# An antibody Fv against a peptidase M15A domain

The starting design was an antibody Fv set against the C-terminal peptidase M15A domain of a Pleurocapsales protein. All structures and effects on binding described here came from prediction, not from laboratory tests.

Target sequence: MKLPSGKSVNSSTPIYNNSAFTWGEATKNCTRKLENLIIDSKLILSAEQIESNIIKCAQQLDLYRAALGGRPIIVNSWYRPVAVNNSVGGAKWSQHLCGLAADIRSNYYHSHKIYQLLDLAHYGGLGRYFSFVHVDLGKNRRWIVS

Starting design: VH: QVQLVQSGAEVKKPGESVKVSCKASGYTFTSYFIHWVRQAPGQGLEWMGWILVSTSVTQYNEKFKGRVTITADKSTSTAYMELSSLRSEDTAVYYCARQQRFLRYWGQGTTVTVSS VL: DIQMTQSPSSLSASVGDRVTITCKASQNIFYPLAWYQQKPGKAPKLLISSNDDLQSGVPSRFSGSGSGTDFTLTISSLQPEDFATYFCQQPTLLHTTFGQGTKVEIK

Predicted starting complex, target first:
């Protein structure tokens, strides 16, 4: 897959040097080409900005992986192009559209524990679901889906 | 009310070790990160490391890796920082601090003097 | 590692003056930046979290701004109790970094 920056990556390519997260995890095995975000016929973000946002998000996730003892973090969802976000009923202004959100889980910690730990340190959005935690680099906000 | 109370001042010789305690009260000790930060006379703040008490996971500043050990005793709600192979440059005030997204709660500081 | 460079390292000012302290990161900061006040012999006190959020009990004359690499702390009208050293902090769980400090003294 060719990134907006011109770099060629595959599903195993780290998002940045020494990241535990890959472009495959951010793009559903390189099936989601990074595209300009257009909402209501207006350019909101360029594909280049989304590439940069995914790198920012990966840096945050690597931080949280270390805090969780370096155990693997499983990414359920990350970058969602508009068509994908619509198909899953995602919010019109979802941070997943921007590459700034990831839905994560662990085989070592339940979502309640992940949420509790991340809430100690995370500034942006943090939501607890039954089987995963949503983390984003948007405004500070919290929610629990039971 | 959250309180972090540290052990008293220490005078040490080069090559010795020091272990500073930080007793926590007023909150659930196991639910938070504890950081250690030092300040040499007339100098700024220098982060040494943290412990997540619930998991005992630690992270250290590379400058101190190999010389610093951060631990916690859940039964006494006390965190510890041990610095080995002391040098005169290690003369500083050592602080513990609890993270609640930021370092909101601080101990009073422990002065460690290393003199030959 | 991200280095935080504060400017100036010290300043002299009079009561009532507007004071501006800057903090520059060596790279873009994706995490919120914090500001601390420290008086002699005391532990640091958190003033502003998340670049511009004042902590409870902190006077409104303190304000923070900035993003990316450049951040400022402003005291709109300096009071006698504001003579102290101020630190910025980039709080990351992997490695937290403080600026070297800015000492605000009586002119």
């Amino acid at each position: 897959m060719k990134l907006p920056s011109g770099k060629s990556v595959n599903s195993s390519t780290p998002i940045y040097n020494n990241s535990a997260f890959t472009w495959g995890e951010a793009t559903k095995n390189c099936t989601r080409k990074l595209e300009n975000l257009i909402i209501d016929s207006k350019l909101i973000l360029s594909a280049e900005q989304i590439e940069s946002n995914i790198i920012k998000c990966a840096q945050q996730l690597d931080l949280y992986r270390a805090a969780l003892g370096g155990r693997p973090i499983i990414v359920n969802s990350w970058y969602r192009p508009v068509a994908v976000n619509n198909s899953v009923g995602g919010a019109k202004w979802s941070q997943h559209l921007c590459g700034l959100a990831a839905d994560i889980r662990s085989n070592y910690y339940h979502s309640h524990k992940i949420y509790q730990l991340l809430d100690l340190a995370h500034y942006g959005g943090l939501g607890r679901y039954f089987s995963f935690v949503h983390v984003d680099l948007g405004k500070n906000r919290r929610w629990i889906v039971s | 009310q959250v309180q972090l109370v540290q052990s008293g001042a220490e005078v040490k010789k080069p090559g010795e070790s020091v272990k500073v305690s930080c007793k926590a009260s007023g909150y659930t000790f196991t639910s938070y990160f504890i950081h250690w930060v030092r300040q040499a006379p007339g100098q700024g703040l220098e982060w040494m490391g943290w412990i997540l008490v619930s998991t005992s996971v630690t992270q250290y500043n590379e400058k101190f890796k190999g010389r610093v050990t951060i631990t916690a005793d859940k039964s006494t709600s006390t965190a510890y920082m041990e610095l080995s192979s002391l040098r005169s440059e290690d003369t500083a005030v050592y602080y513990c601090a609890r993270q609640q997204r930021f370092l909101r709660y601080w101990g009073q500081g422990t002065t460690v003097t290393v003199s030959s | 590692d991200i280095q935080m460079t504060q400017s100036p390292s010290s300043l002299s000012a009079s009561v009532g003056d507007r004071v501006t302290i800057t903090c520059k990161a060596s790279q873009n900061i994706f995490y919120p930046l914090a500001w601390y006040q420290q008086k002699p012999g005391k532990a640091p006190k958190l003033l502003i979290s998340s670049n511009d959020d004042l902590q409870s009990g902190v006077p409104s004359r303190f304000s923070g701004s900035g993003s990316g690499t450049d951040f400022t702390l402003t005291i709109s009208s300096l009071q006698p109790e504001d003579f102290a050293t101020y630190f910025c902090q980039q709080p990351t769980l992997l490695h937290t970094t403080f600026g070297q400090g800015t000492k605000v003294e009586i002119k």

The prefixes H: and L: mark the heavy and light chains, each numbered sequentially; unprefixed residues belong to the target. The heavy chain covered Leu117 and Leu120, with H:Arg101 forming a salt bridge to Asp119. The light chain lay along the helix bearing Lys56, Gln60 and Leu63 and reached the loop residue Tyr123.

## Tyr123 and the neighbouring helices

The first mutant changed L:proline 32, which rested on Tyr123, to asparagine. It was predicted to bind more tightly and became the working design. Asparagine kept the contact while the pose shifted, letting H:Arg101 hydrogen-bond to Tyr123 through backbone. Removing the rigid proline may have allowed this resettling.

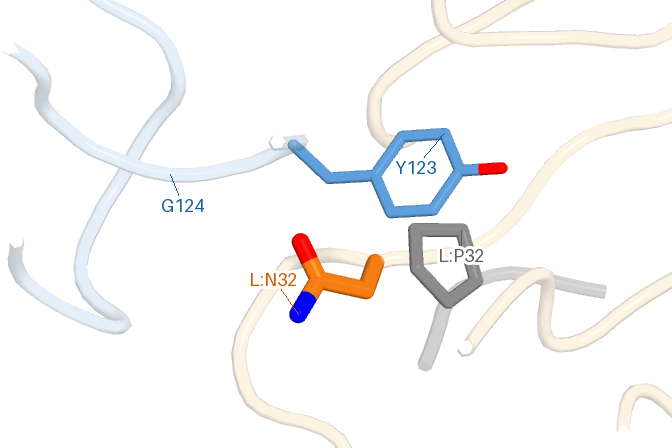
L:Proline 32 to asparagine beside Tyr123 and Gly124, with the old side chain gray, the new one orange and the target blue. Only one of the repeated predictions is pictured each time, with dashes for its possible hydrogen bonds; the text goes by what most predictions agree on, which may be fewer bonds.

The next mutant combined H:serine 31 to glutamate near Leu120, H:leucine 52 to phenylalanine at Ala67 and Leu117, H:valine 57 to leucine at Ala66, and L:proline 91 to serine at Tyr123. The modelled interaction got weaker. The new residues kept their partners, but L:Leu93 lost Tyr64 and Ala121, perhaps because added bulk displaced the binder.

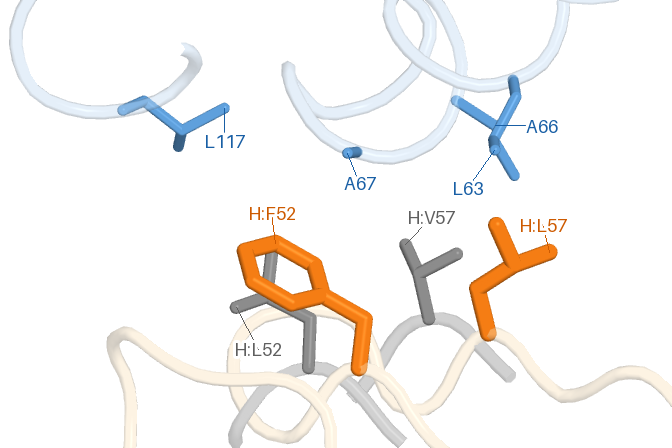
H:Leucine 52 to phenylalanine and H:valine 57 to leucine, with Leu63, Ala66, Ala67 and Leu117.

In the light chain, L:tyrosine 31 (on Gly138 and Lys139) went to phenylalanine and L:asparagine 32 (on Tyr123) to histidine, while L:leucine 93 went to isoleucine and L:leucine 94 to histidine, both at Leu63. The modelled interface deteriorated sharply. No reliable placement emerged, so the cause could not be traced.

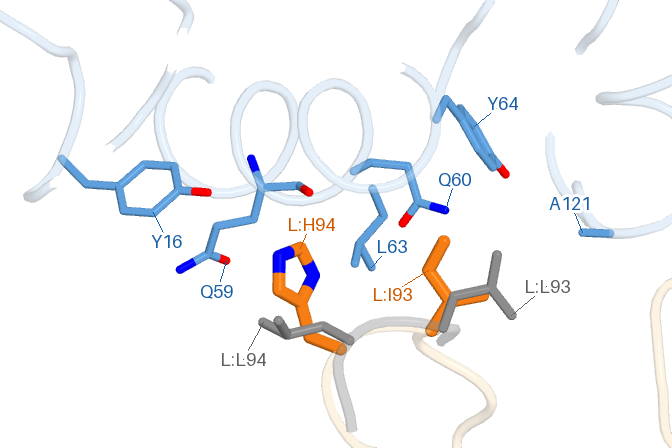
L:Leucine 93 to isoleucine and L:leucine 94 to histidine, with Gln59, Gln60, Leu63, Tyr64 and Ala121.

Mutating H:valine 57, which lay against Ala66, to isoleucine left predicted binding about the same. Isoleucine also met Ala66, so the extra carbon apparently found nothing new. Valine was kept.

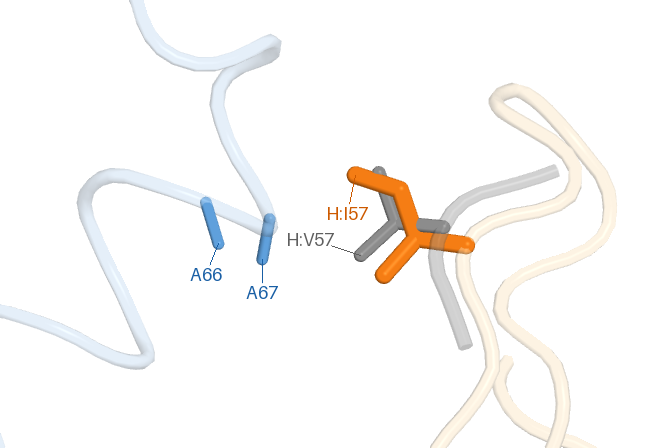
H:Valine 57 to isoleucine beside Ala66 and Ala67.

## Charged residues around Asn140

L:Aspartate 53, which grazed Asn140, was lengthened to glutamate. The modelled interaction hardly changed, and the mutation was not retained. Glutamate hydrogen-bonded to Asn140, but such bonds may gain little where water competes.

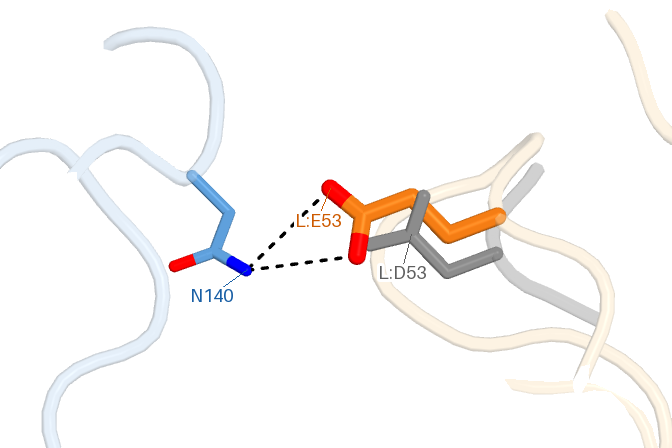
L:Aspartate 53 to glutamate beside Asn140.

Another mutant joined H:phenylalanine 33 to glycine (at Leu120 and Ala121), H:arginine 101 to aspartate (at Asp119, Leu120 and Tyr123), L:serine 50 to aspartate (near Tyr123 and Asn140) and L:proline 91 to lysine (on Tyr123). It was predicted to bind far more weakly and could not be placed with confidence. Repulsion from Asp119 and loss of the aromatic ring were plausible, unseparated causes.

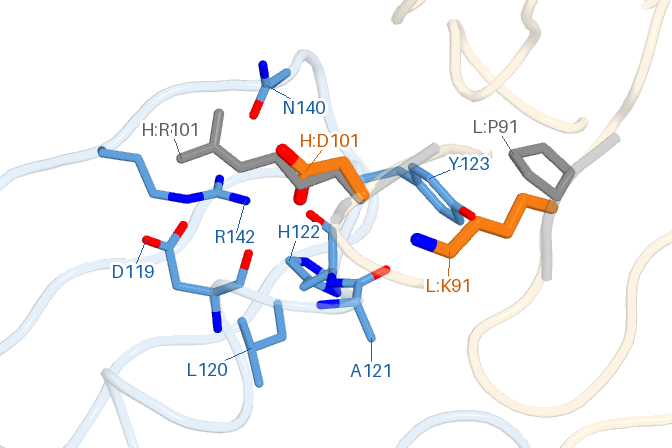
H:Arginine 101 to aspartate and L:proline 91 to lysine, overlaid on the earlier pose, with Asp119, Leu120, Tyr123 and Arg142.

L:Aspartate 52, salt-bridged to Lys139, was changed to glutamate. Predicted binding held level, and aspartate stayed. Glutamate made no lasting target contact, suggesting that the bridge contributed little.

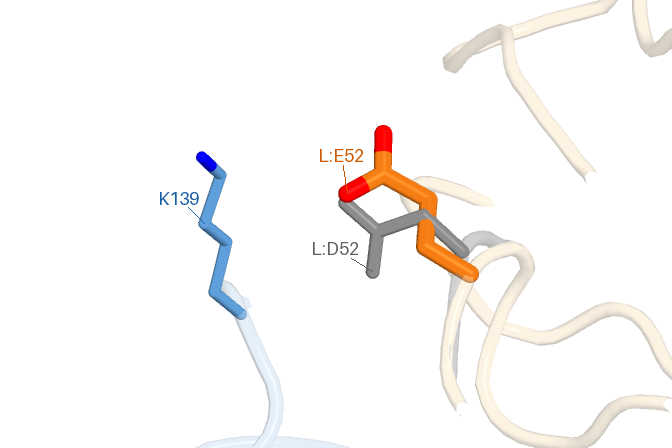
L:Aspartate 52 to glutamate beside Lys139.

## The CDR3 loops and the surrounding aromatics

L:Proline 91 lay against Tyr123 and hydrogen-bonded to it through the backbone. With its mutation to glycine, the modelled interface improved greatly, giving a new working design. Glycine itself had no steady contact, but L:Tyr31 reached Tyr123, L:Ser50 bonded to that residue's backbone, and H:Phe33 met Leu117. The added room or flexibility probably let these residues settle.

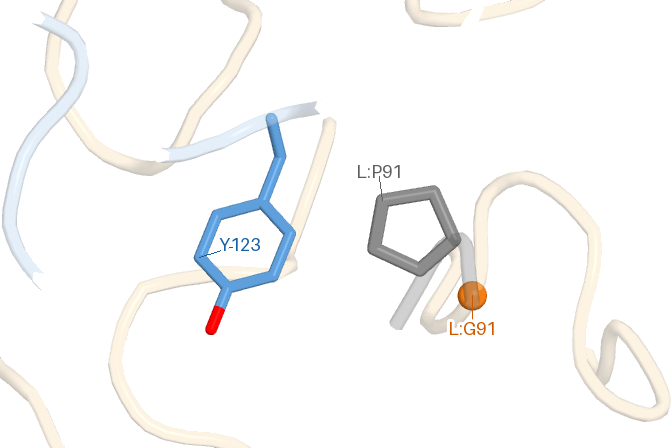
L:Proline 91 to glycine beside Tyr123.

H:Glutamine 100, only brushing Leu120, was replaced by valine. The modelled interaction became much weaker. Valine brushed the same residue, but L:Ser50 and L:Thr92 lost their hydrogen bonds to the backbones of Tyr123 and Ala121, pointing to an indirect effect in this particular design.

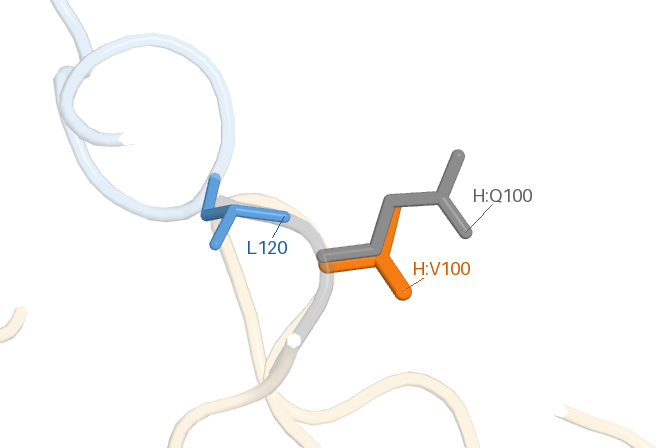
H:Glutamine 100 to valine beside Leu120.

H:Tyrosine 32 to phenylalanine and H:phenylalanine 33 to leucine, both on Leu120, were combined with L:phenylalanine 30 to glycine (on Lys56, Leu100 and Leu137) and L:aspartate 52 to alanine (near Lys139). Predicted binding fell steeply, and the pose became uncertain. Stripping aromatic surface from both chains may have been responsible.

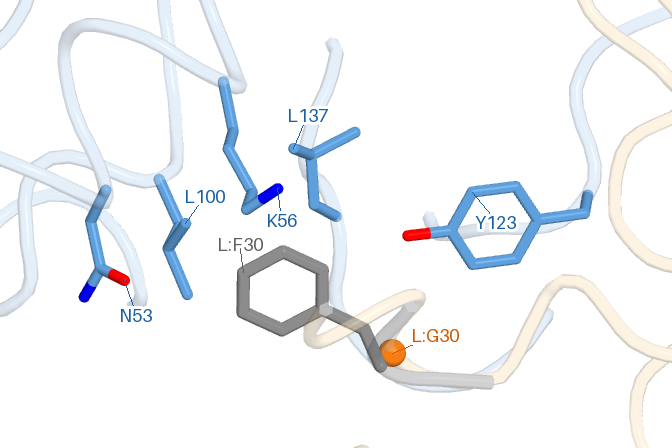
L:Phenylalanine 30 to glycine, overlaid on the earlier pose, with Lys56, Leu100 and Leu137.

A related mutant carried H:phenylalanine 33 to leucine and H:leucine 52 to isoleucine, both at Ala67 and Leu117, plus L:asparagine 28 to aspartate and L:phenylalanine 30 to methionine, both by Lys56. It was predicted to bind much more weakly, with no dependable pose. Aliphatic side chains perhaps could not replace the flat rings.

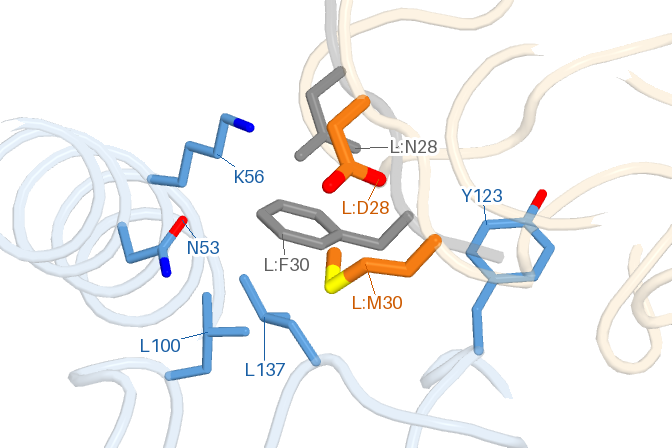
L:Phenylalanine 30 to methionine and L:asparagine 28 to aspartate, with Lys56, Leu100 and Leu137.

At largely the same sites, H:phenylalanine 33 and L:phenylalanine 30 each went to tyrosine, H:leucine 52 to isoleucine, and L:asparagine 32, on Tyr123, to aspartate. The modelled interface deteriorated severely. H:Tyr33 bonded to the backbone of Leu117, but L:Tyr30 left Leu100 and Leu137, H:Ile52 lost Leu117, and H:Arg101 lost its salt bridge. Hydroxyls may fit these nonpolar patches poorly, though they were not tested alone.

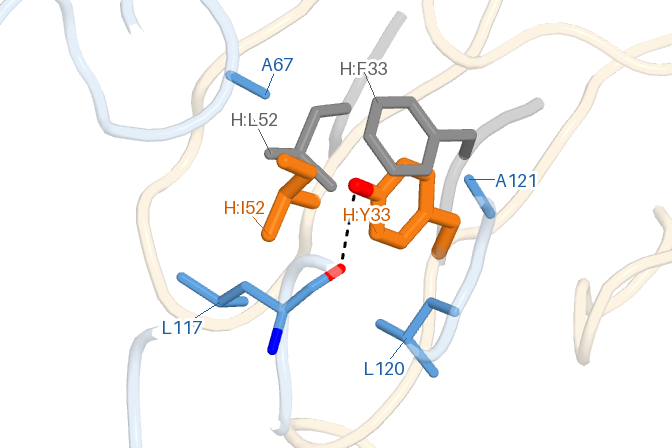
H:Phenylalanine 33 to tyrosine and H:leucine 52 to isoleucine, with Ala67, Leu117, Leu120 and Ala121.

Next came H:tyrosine 32 to leucine (on Leu120), H:threonine 55 to valine (near Ala67), H:arginine 101 to threonine (paired with Asp119) and L:phenylalanine 30 to valine (on Lys56, Leu100 and Leu137). The modelled interaction got far weaker, and the binder's position was unresolved. Losing the salt bridge and aromatic cover together offered a likely explanation.

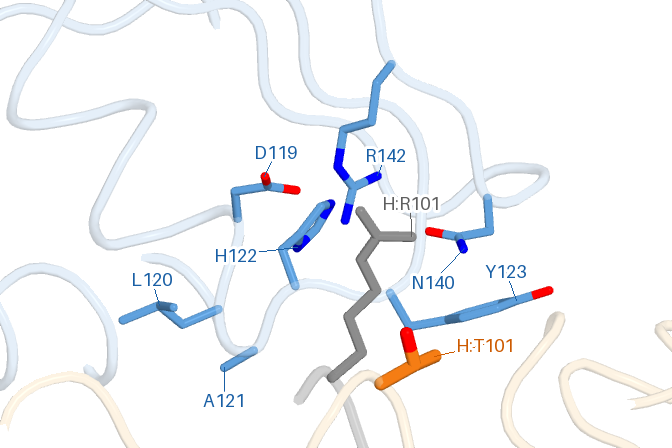
H:Arginine 101 to threonine, with Asp119, Leu120, Tyr123 and Arg142.

## The Lys56 helix and the Ala121 patch

H:Valine 57, grazing Ala66, went to leucine and H:phenylalanine 102, on Tyr123, to alanine. In the same mutant L:threonine 92, bonded to the backbone of Ala121, went to leucine and L:leucine 93, on Tyr64 and Ala121, to histidine. It was predicted to bind more tightly and became the working design. L:His93 lay along Lys56, Gln59, Gln60 and Leu63, hydrogen-bonding to the first and third. H:Leu57 covered Ala66 and Ala67, H:Ala102 still met Tyr123, and L:Gln89 gained a bond to Tyr123. Histidine seemed suited to this polar stretch, but no single mutation could be credited.

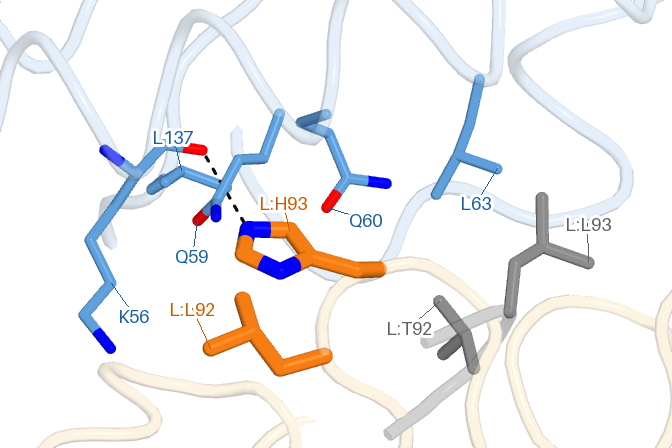
L:Leucine 93 to histidine and L:threonine 92 to leucine, with the old binder overlaid on the new pose beside Lys56, Gln59, Gln60 and Leu63.

H:Glutamine 100, now skimming Asp119 and Leu120, was again changed to valine. This time the modelled interaction was essentially unaltered, and glutamine was kept. Valine remained marginal while H:Arg101 gained contacts, so the mutation's cost apparently depended on its surroundings.

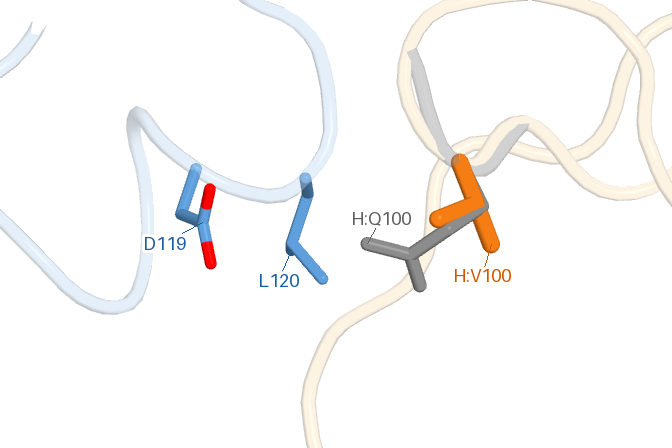
H:Glutamine 100 to valine beside Asp119 and Leu120.

H:Glutamine 100 to valine was then combined with H:leucine 52 to phenylalanine and H:threonine 55 to alanine, both by Ala67, and L:histidine 93 to glycine on the Lys56 helix. Predicted binding was comparable, and the working design stood. L:Gly93 retained only its backbone bond to Gln60, while H:Phe52 and H:Ala55 reached Gly69 and H:Phe33 moved from Leu120 toward Ala66. These gains may have offset the losses.

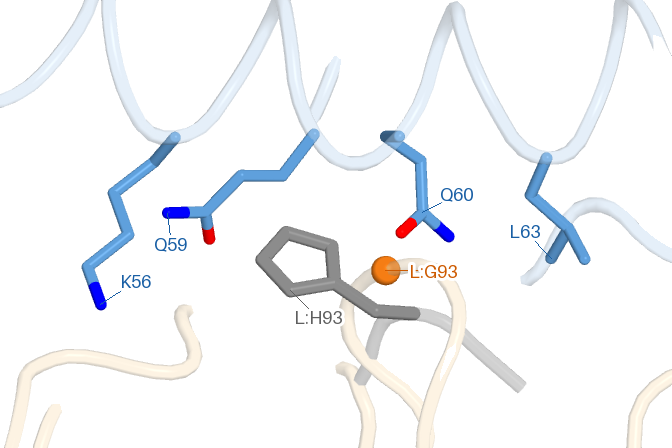
L:Histidine 93 to glycine, with Lys56, Gln59, Gln60 and Leu63.

When H:glutamine 99, resting on Ala121, was mutated to leucine, the modelled interface deteriorated. Leucine still met Ala121, but H:Phe33 lost Leu120, H:Ala102 lost Tyr123 and L:His93 lost Leu63. The branched side chain may have unsettled its neighbours.

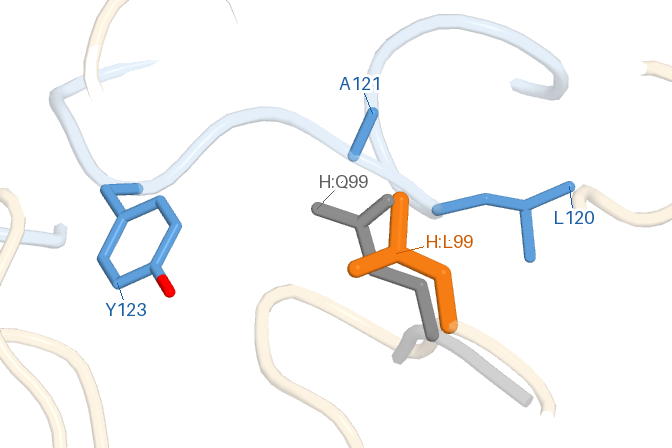
H:Glutamine 99 to leucine, with Leu120, Ala121 and Tyr123.

## What the target asks of a binder

The best design carried H:Leu57, H:Ala102, L:Asn32, L:Gly91, L:Leu92 and L:His93. It was predicted to bind far more tightly than the start, with a confidently modelled interface.

Final design: VH: QVQLVQSGAEVKKPGESVKVSCKASGYTFTSYFIHWVRQAPGQGLEWMGWILVSTSLTQYNEKFKGRVTITADKSTSTAYMELSSLRSEDTAVYYCARQQRALRYWGQGTTVTVSS VL: DIQMTQSPSSLSASVGDRVTITCKASQNIFYNLAWYQQKPGKAPKLLISSNDDLQSGVPSRFSGSGSGTDFTLTISSLQPEDFATYFCQQGLHLHTTFGQGTKVEIK

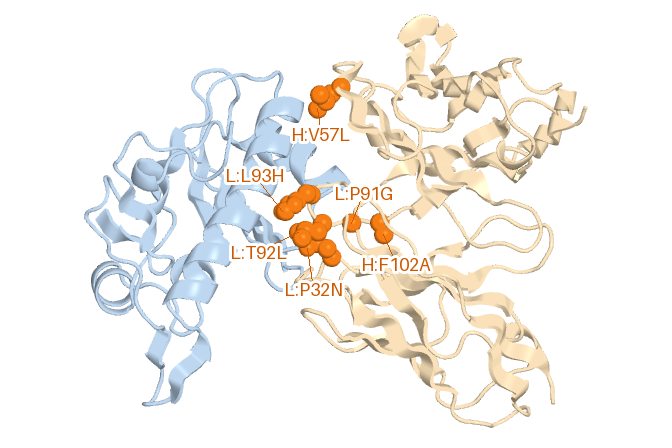
The final complex, with the target pale blue, the binder pale orange and side chains that differ from the start as orange spheres.

The predictions favored room and hydrogen-bond partners around Tyr123: glycine at L:91 and asparagine at L:32, each supported by a single mutation, with L:Ser50 and L:Gln89 bonding nearby. They also favored keeping phenylalanine at H:33 over Leu120 and Ala121, phenylalanine at L:30 over Leu100 and Leu137, and arginine at H:101 opposite Asp119, although these were only altered in combination. Nonpolar residues at H:52 and H:57 suited Ala66 and Ala67. Histidine at L:93 fitted the Lys56 helix without appearing essential, and lengthening the acids near Lys139 and Asn140 brought no predicted gain.

The predictions argued against proline at L:32 or L:91, leucine at H:99, valine at H:100 in some backgrounds, and combinations that removed the two phenylalanines or the arginine.